Biochemist: The target is a DUF4440 domain-containing protein from Streptomyces.

Target sequence: MGVRRWWRSRKASAQIERIVDAVNSGHALVADATAYEASGVRQGVAGVLEVYDDHVHFTANSELTAADGGWRTSRSQIAGVRDGDEPGELVIAFRTPGPFQTIVVTPFMHSDKWRTLAAG

Starting minibinder: SEERRENILSHIFLLIKIIEREAKYLKELIKEIESSGGMSKDDRDDLDDILGVINKAIDAIISLTKKLQ

Here is the predicted structure of the unmutated complex.
């Protein structure tokens, strides 16, 4: 009980630190996300997607390490952005068959900036 | 700039979502303490951890809000 909640709180604290660092570095977008594998597994991996000028970075909420967790790929690997199944959801599709083929985001704001990720 | 302001607001909204999640955990913990008839040391540590995350998120919101000025 306490050990499980300790890891959760540490991970939440690290997430807050990354959010502040993202603003200080000036990258444009962050959102809650669910990443889906190409293998047809229906259950996605919940996490956070951060969008930088040259790459994207996905970090799963279930990661237990404080250090170099996550997956990154080039902005040029974004094949397209389309509406998801639920209101406010956007589906980001990737060209390269890595661990994740799509990432679904639910942006609080700036849906037009999210929709144009593949254009830039 | 307009773009920087929108980015800061997006990050504040994410911090608010983190606070909402921690508040849900806090509510669950309080119900467990009530049902057990007392607060153990482990319960106290869990409470402090949840409140610590909430405080950190609030501090982050305050810090980012200053950048909007």
């Amino acid at each position: 009980m306490g050990v499980r909640r300790w890891w959760r709180s540490r991970k939440a604290s690290a997430q807050i630190e990354r959010i502040v660092d993202a603003v200080n570095s000036g990258h444009a977008l962050v959102a809650d996300a669910t990443a889906y594998e190409a293998s047809g597994v229906r259950q996605g991996v919940a996490g956070v997607l951060e969008v930088y000028d040259d790459h994207v970075h996905f970090t799963a909420n279930s990661e237990l390490t404080a250090a170099d967790g996550g997956w990154r790929t080039s902005r040029s690997q974004i094949a397209g952005v389309r509406d998801g199944d639920e209101p406010g959801e956007l589906v980001i599709a990737f060209r390269t068959p890595g661990p994740f083929q799509t990432i679904v985001v639910t942006p609080f704001m700036h849906s037009d900036k999210w929709r144009t990720l593949a254009a830039g | 700039s307009e773009e920087r302001r929108e980015n800061i607001l997006s990050h504040i909204f994410l911090l608010i979502k983190i606070i909402e999640r921690e508040a849900k955990y806090l509510k669950e913990l309080i119900k467990e303490i009530e049902s057990s008839g007392g607060m153990s040391k482990d319960d106290r540590d869990d409470l402090d951890d949840i409140l610590g995350v909430i405080n950190k998120a609030i501090d982050a919101i305050i810090s980012l809000t200053k950048k909007l000025q």

Structural biologist: Every structure and binding outcome here is computed from a model of the interface, not measured.

Biochemist: Is the design with binder replacements R4K, L15S and E22A predicted to be affinity-enhancing, affinity-reducing or neutral?

Structural biologist: Affinity-reducing, by prediction. In the starting binder's first helix, Arg4 hydrogen-bonds to the backbone of target Val23, Leu15 rests on target Ile16 and Ile19, and Glu22 forms a salt bridge with target Arg8. The variant has no reliable pose. Lost hydrophobic surface and lost charge could both matter, but their effects can't be separated. The start remains the incumbent.

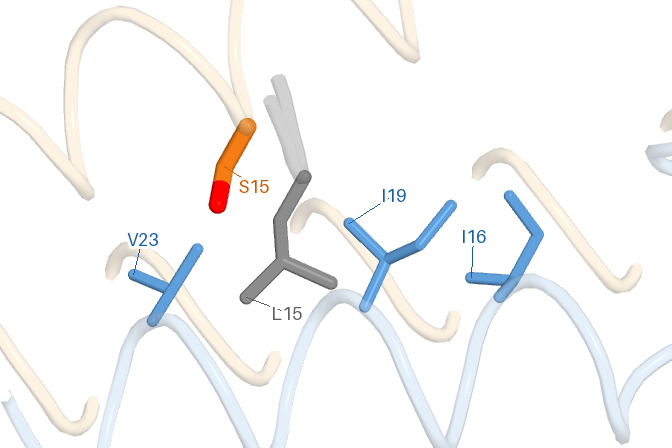
L15S near target Ile16, Ile19 and Val23, with the old side chain gray, the new one orange and target residues blue. Here and below, any dashes link polar atoms that lie close in one sampled model; a bond that most other predictions lack is treated as absent in the text.

Biochemist: Does binding get worse or better with L15Y alone?

Structural biologist: Worse, the prediction says, and no dependable pose emerges. Leucine fits against Ile16 and Ile19 on the target helix. I infer that this greasy patch suits a medium-sized aliphatic side chain more than a large, rigid ring with a hydroxyl. Leu15 stays.

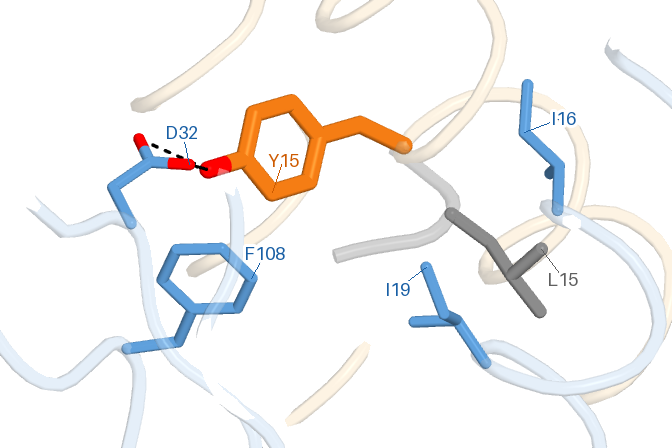
L15Y with target Ile16, Ile19, Asp32 and Phe108.

Biochemist: Is A57N enhancing, neutral or detrimental to affinity?

Structural biologist: Detrimental in the model. Ala57, in the binder's second helix, also sits against target Ile16. The variant's placement is uncertain, but asparagine plausibly crowds that spot and brings a polar amide to a surface that can't hydrogen-bond with it. Alanine is kept.

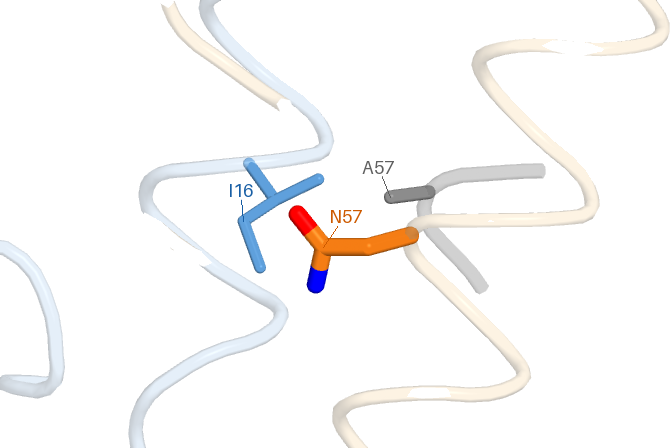
A57N beside target Ile16.

Biochemist: Is L29I a worse binder than the incumbent?

Structural biologist: No, it is predicted to bind about the same. Leucine and isoleucine at this first-helix position both only graze target Arg5, so rearranging the branching probably matters little. The incumbent is unchanged.

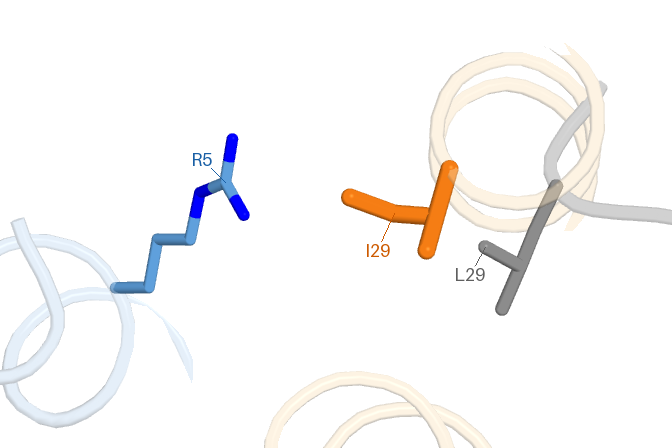
L29I near target Arg5.

Biochemist: Up, down or flat: binding after E6A, L15R and E32N?

Structural biologist: Down, as computed, with no trustworthy pose. In the incumbent's first helix, Glu6 pairs with target Lys113 and Glu32 with target Arg5. Both negative charges disappear, while position 15 presents a charged group to the target's isoleucines. Any of these could contribute, and none is kept.

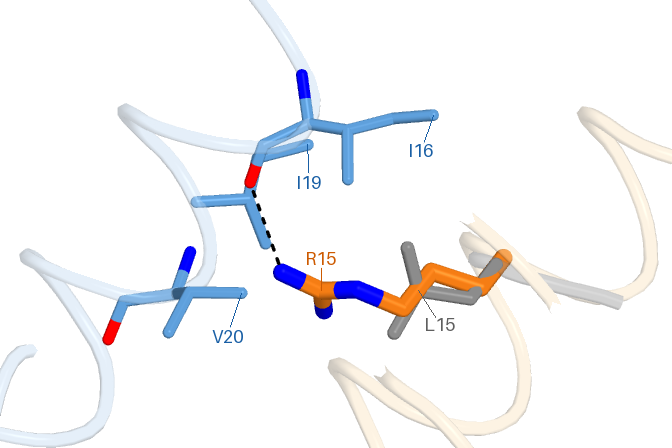
L15R with target Ile16, Ile19 and Val20.

Biochemist: How would you classify E22G: affinity-enhancing, affinity-reducing or neutral?

Structural biologist: Predicted affinity-reducing. Binder Glu22 loses the carboxylate that pairs with target Arg8, and the variant can't be placed with confidence. That suggests the salt bridge matters, although glycine may also loosen the helix. Glu22 stays.

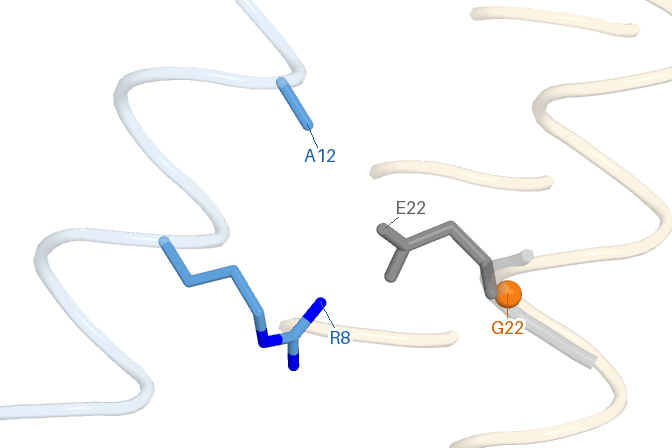
E22G near target Arg8 and Ala12, with the variant laid onto the earlier design's pose.

Biochemist: Does H11Q make binding worse or better?

Structural biologist: Most likely neither, according to the model. His11 in the first helix contacts target Ile19, Val23 and Val30, while glutamine retains only Ile19. Binder Ile8 now meets target Val23, binder Ser10 hydrogen-bonds to the backbone of target Ala28, and binder Arg4 replaces Lys67 as the partner of target Asn24. The gains seem to offset the losses, and the incumbent stands.

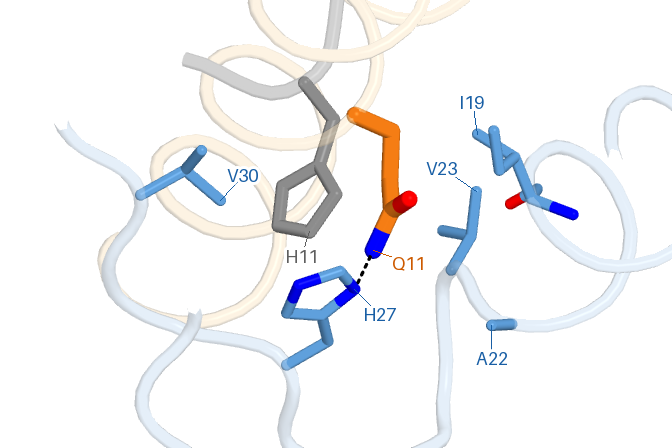
H11Q among target Ile19, Ala22, Val23, His27 and Val30.

Biochemist: Are R4H, E6S and L15W together enhancing, neutral or detrimental?

Structural biologist: The prediction is detrimental, without a credible pose. Histidine has less reach than the arginine that bonds to target Val23's backbone, serine can't form a salt bridge with target Lys113, and tryptophan may be too bulky for Leu15's site. The cause isn't isolated, and the set is dropped.

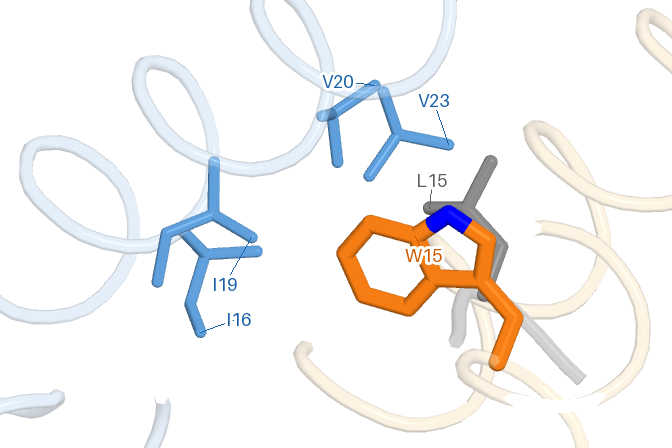
L15W with target Ile16, Ile19, Val20 and Val23.

Biochemist: With E6H, H11K and L15Y, is the binder worse than the incumbent?

Structural biologist: Yes, it is expected to bind worse, and its pose is unresolved. It gives up the acid facing target Lys113 and puts lysine where histidine meets hydrophobic target residues. But L15Y is unfavorable by itself, so this says little about the other replacements. None carries forward.

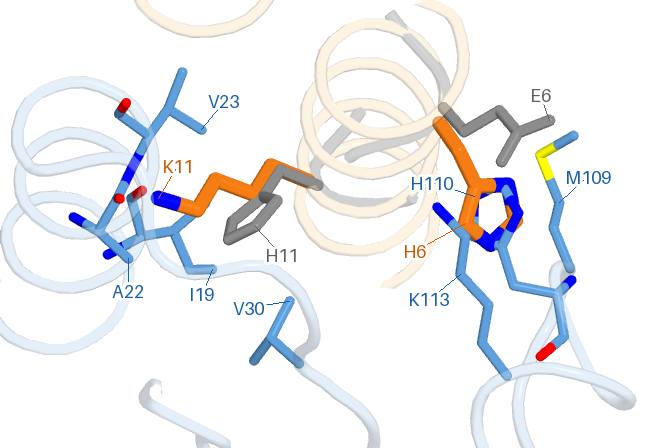
H11K and E6H near target Ile19, Val23, Val30 and Lys113, with the variant laid onto the earlier design's pose.

Biochemist: Is binding up, down or flat after E6F, L15Y and K67D?

Structural biologist: Down in the prediction, again with no reliable placement. Besides removing the partner for target Lys113, this replaces Lys67 in the second helix, which donates a hydrogen bond to target Asn24. L15Y could account for the decline unaided. The incumbent holds.

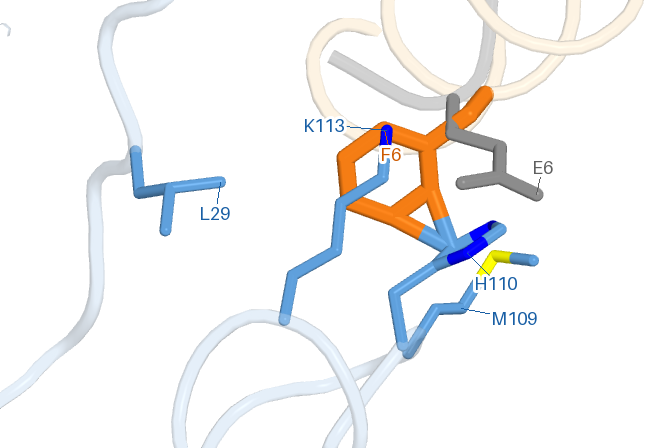
E6F with target Leu29, Met109, His110 and Lys113.

Biochemist: Is the E6R, N7F and K17N design affinity-enhancing, affinity-reducing or neutral?

Structural biologist: Affinity-reducing, as modelled. Arginine at position 6 could repel target Lys113. Binder Asn7 touches target Ala28 and hydrogen-bonds to the backbone of target His27, a bond phenylalanine's ring can't reproduce. Binder Lys17 only brushes target Asp32. With no firm new pose, these remain possible explanations, and the set is discarded.

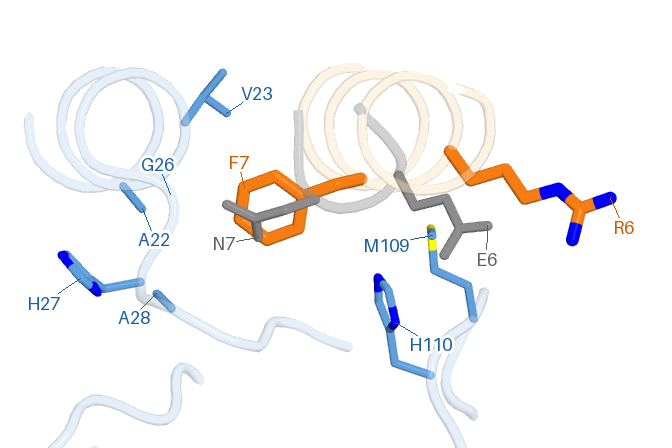
N7F and E6R near target Val23, His27, Ala28, Met109 and His110.

Biochemist: Do R4K, K17R and E22K make binding worse or better?

Structural biologist: Worse, by the computation, and the pose is uncertain. Positions 4 and 17 keep their positive charge, but position 22 reverses its charge opposite target Arg8. Repulsion there would fit the E22G result, though it isn't tested separately. The start is still the incumbent.

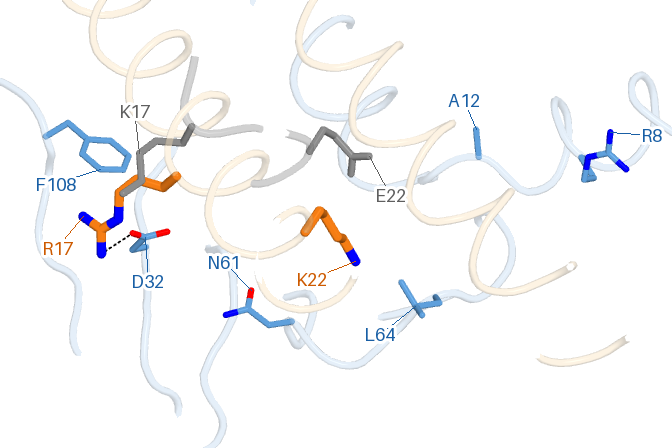
K17R and E22K with target Arg8, Ala12, Asp32, Asn61 and Phe108.

Biochemist: What is the effect of F13H: enhancing, neutral or detrimental?

Structural biologist: Enhancing, by a large predicted margin. Phe13 in the first helix lies against target Phe108 in a loop. Histidine instead hydrogen-bonds to Asp32 on a target strand, so a smaller ring with polar nitrogens seems to suit this border between acidic and aromatic residues. Other contacts shift too and may contribute: binder Glu2, Glu3 and Lys17 gain target Met109, Ser111 and Val48 respectively, while binder Leu9 leaves Met109. This becomes the incumbent.

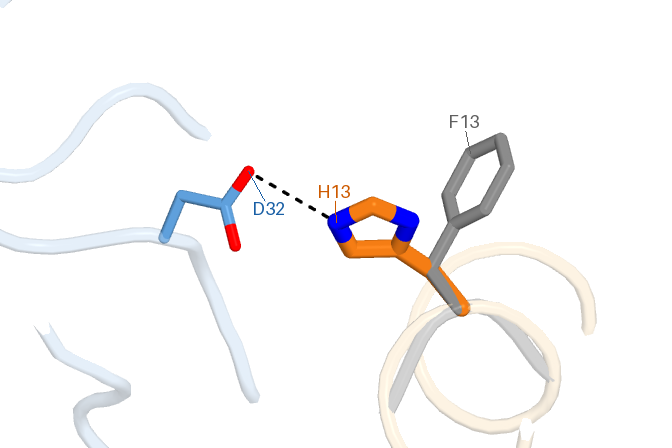
F13H beside target Asp32, with the old binder laid onto the new pose.

Biochemist: Does adding S35A give a worse binder than this incumbent?

Structural biologist: No, predicted binding is about the same. Neither serine nor alanine at this first-helix position has a lasting target contact. Binder His13 picks up target Phe108, with no clear benefit. Ser35 stays.

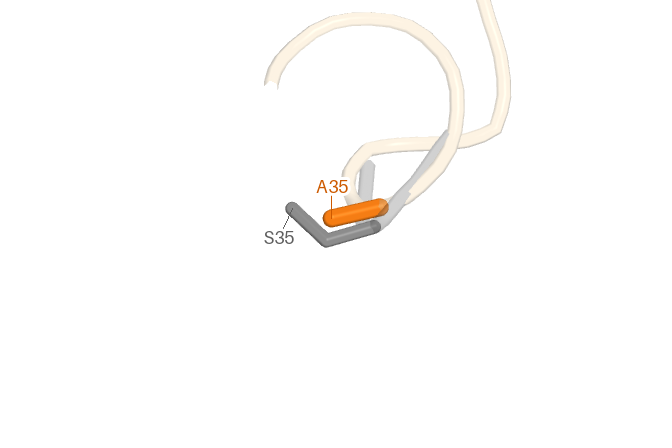
S35A, with no target residue close enough to be drawn.

Biochemist: Up, down or flat after D49N?

Structural biologist: Flat, in the model. Aspartate and asparagine at this second-helix position both lie against target Ser9. Their shapes are similar, and the charge appears to matter little. The incumbent keeps Asp49.

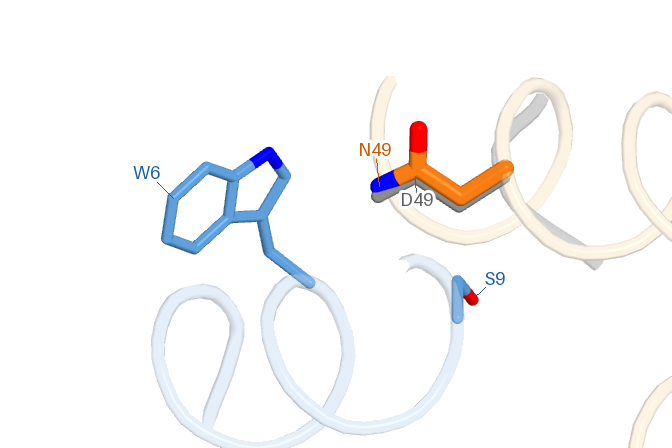
D49N near target Trp6 and Ser9.

Biochemist: Would you call I18T, E22Q and Y25E together affinity-enhancing, affinity-reducing or neutral?

Structural biologist: Affinity-reducing, and the predicted loss is large. In the incumbent's first helix, Ile18 contacts target Gln15, Ile16 and Thr65, Glu22 pairs with target Arg8 and hydrogen-bonds to Thr65, and Tyr25 leans on Arg8. The variant has no convincing pose. Threonine offers less hydrophobic surface and glutamine has no charge, which might explain it, but no single replacement can be blamed. The set is rejected.

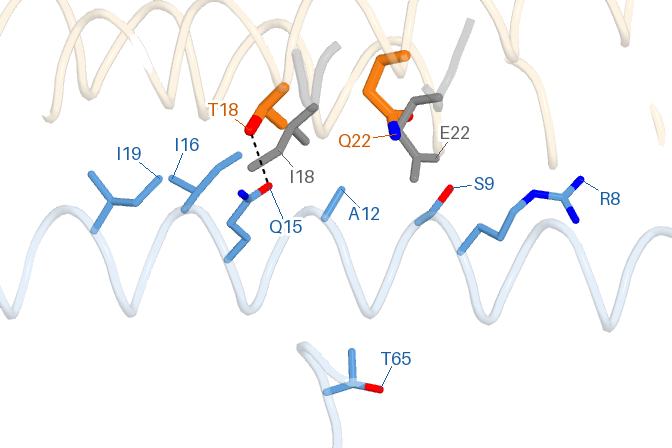
I18T and E22Q with target Arg8, Gln15, Ile16, Ile19 and Thr65.

Biochemist: Does binding get worse or better with L9F?

Structural biologist: Worse, the model indicates. Leu9 in the first helix touches target Phe108, and phenylalanine reaches both Phe108 and Met109, while binder Glu3 loses target Ser111. These contacts don't clearly explain the decline. Leu9 is retained.

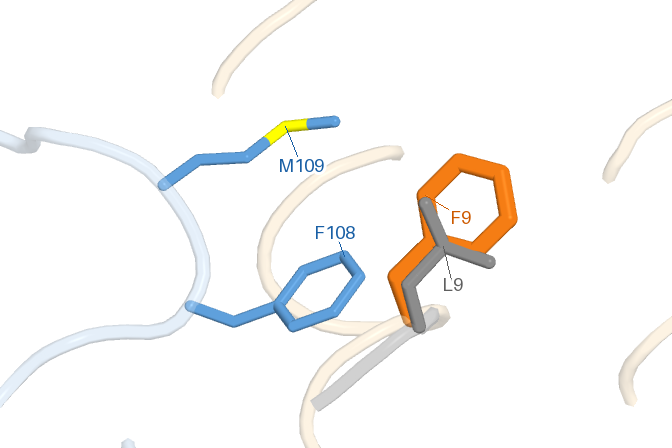
L9F beside target Phe108 and Met109.

Biochemist: Are S10V, H11G and Y25E together enhancing, neutral or detrimental?

Structural biologist: Enhancing, by prediction. Binder Ser10 touches target Val30 and Phe108, whereas valine meets Phe108 and Met109, a good match for a hydrophobic side chain. Glycine at position 11 gives up histidine's packing and only skims target Ile19 and Val23. Glu25 keeps tyrosine's contact with target Arg8 and adds salt bridges to it and to target Arg5.

Elsewhere, binder Glu6 gains a hydrogen bond to target His110, and binder Leu9 and His13 regain target Met109 and Phe108. Binder Glu2, Glu3 and Asn7 lose their contacts with target Met109, Ser111 and the Ala28 backbone, respectively. The credit belongs to the set, especially as Y25E also appears in the unfavorable design with I18T and E22Q. All three replacements carry forward.

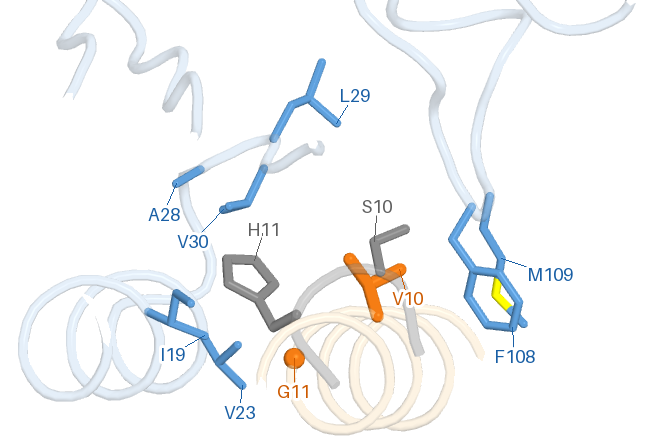
H11G and S10V with target Ile19, Val23, Val30, Phe108 and Met109.

Biochemist: Which design is best overall?

Structural biologist: The one carrying S10V, H11G, F13H and Y25E. It is predicted to bind far better than the start, and its modelled interface is confident.

Final sequence: SEERRENILVGIHLLIKIIEREAKELKELIKEIESSGGMSKDDRDDLDDILGVINKAIDAIISLTKKLQ

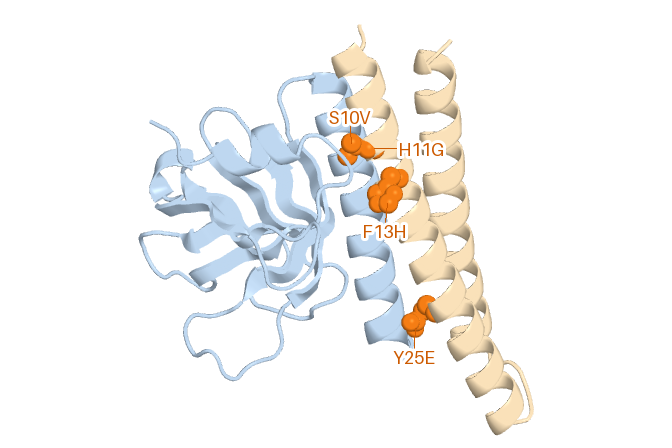
The whole final complex, with the target pale blue, the binder pale orange and the side chains that differ from the start as orange spheres.

Biochemist: What does this target want from a binder?

Structural biologist: The predictions favor an aliphatic center, with binder Leu15, Ile18 and a small Ala57 around target Ile16, and Leu15 also reaching Ile19. Binder Leu14 covers the target strand from Val30 to Asp32, and binder Val53 meets target Ser9 and Ala12. At the target's Phe108 and Met109 loop, they favor binder Leu9, Val10 and His13. That histidine gives the clearest single gain, although in the final model it rests on Phe108 and binder Lys17 pairs with Asp32.

Around this center they favor complementary charges: binder Glu22, Glu25 and Glu32 facing target Arg5 and Arg8, binder Glu3 facing target Lys113, and binder Lys56 facing target Glu17.

They argue against tyrosine at binder position 15, asparagine at 57, glycine at 22 and phenylalanine at 9. Other replacements of Leu15 or Glu22, and all those of Glu6, fare poorly only as tested in combinations, so those warnings are less certain. Position 11 can do without its ring, and conservative replacements at 29, 35 and 49 make little predicted difference.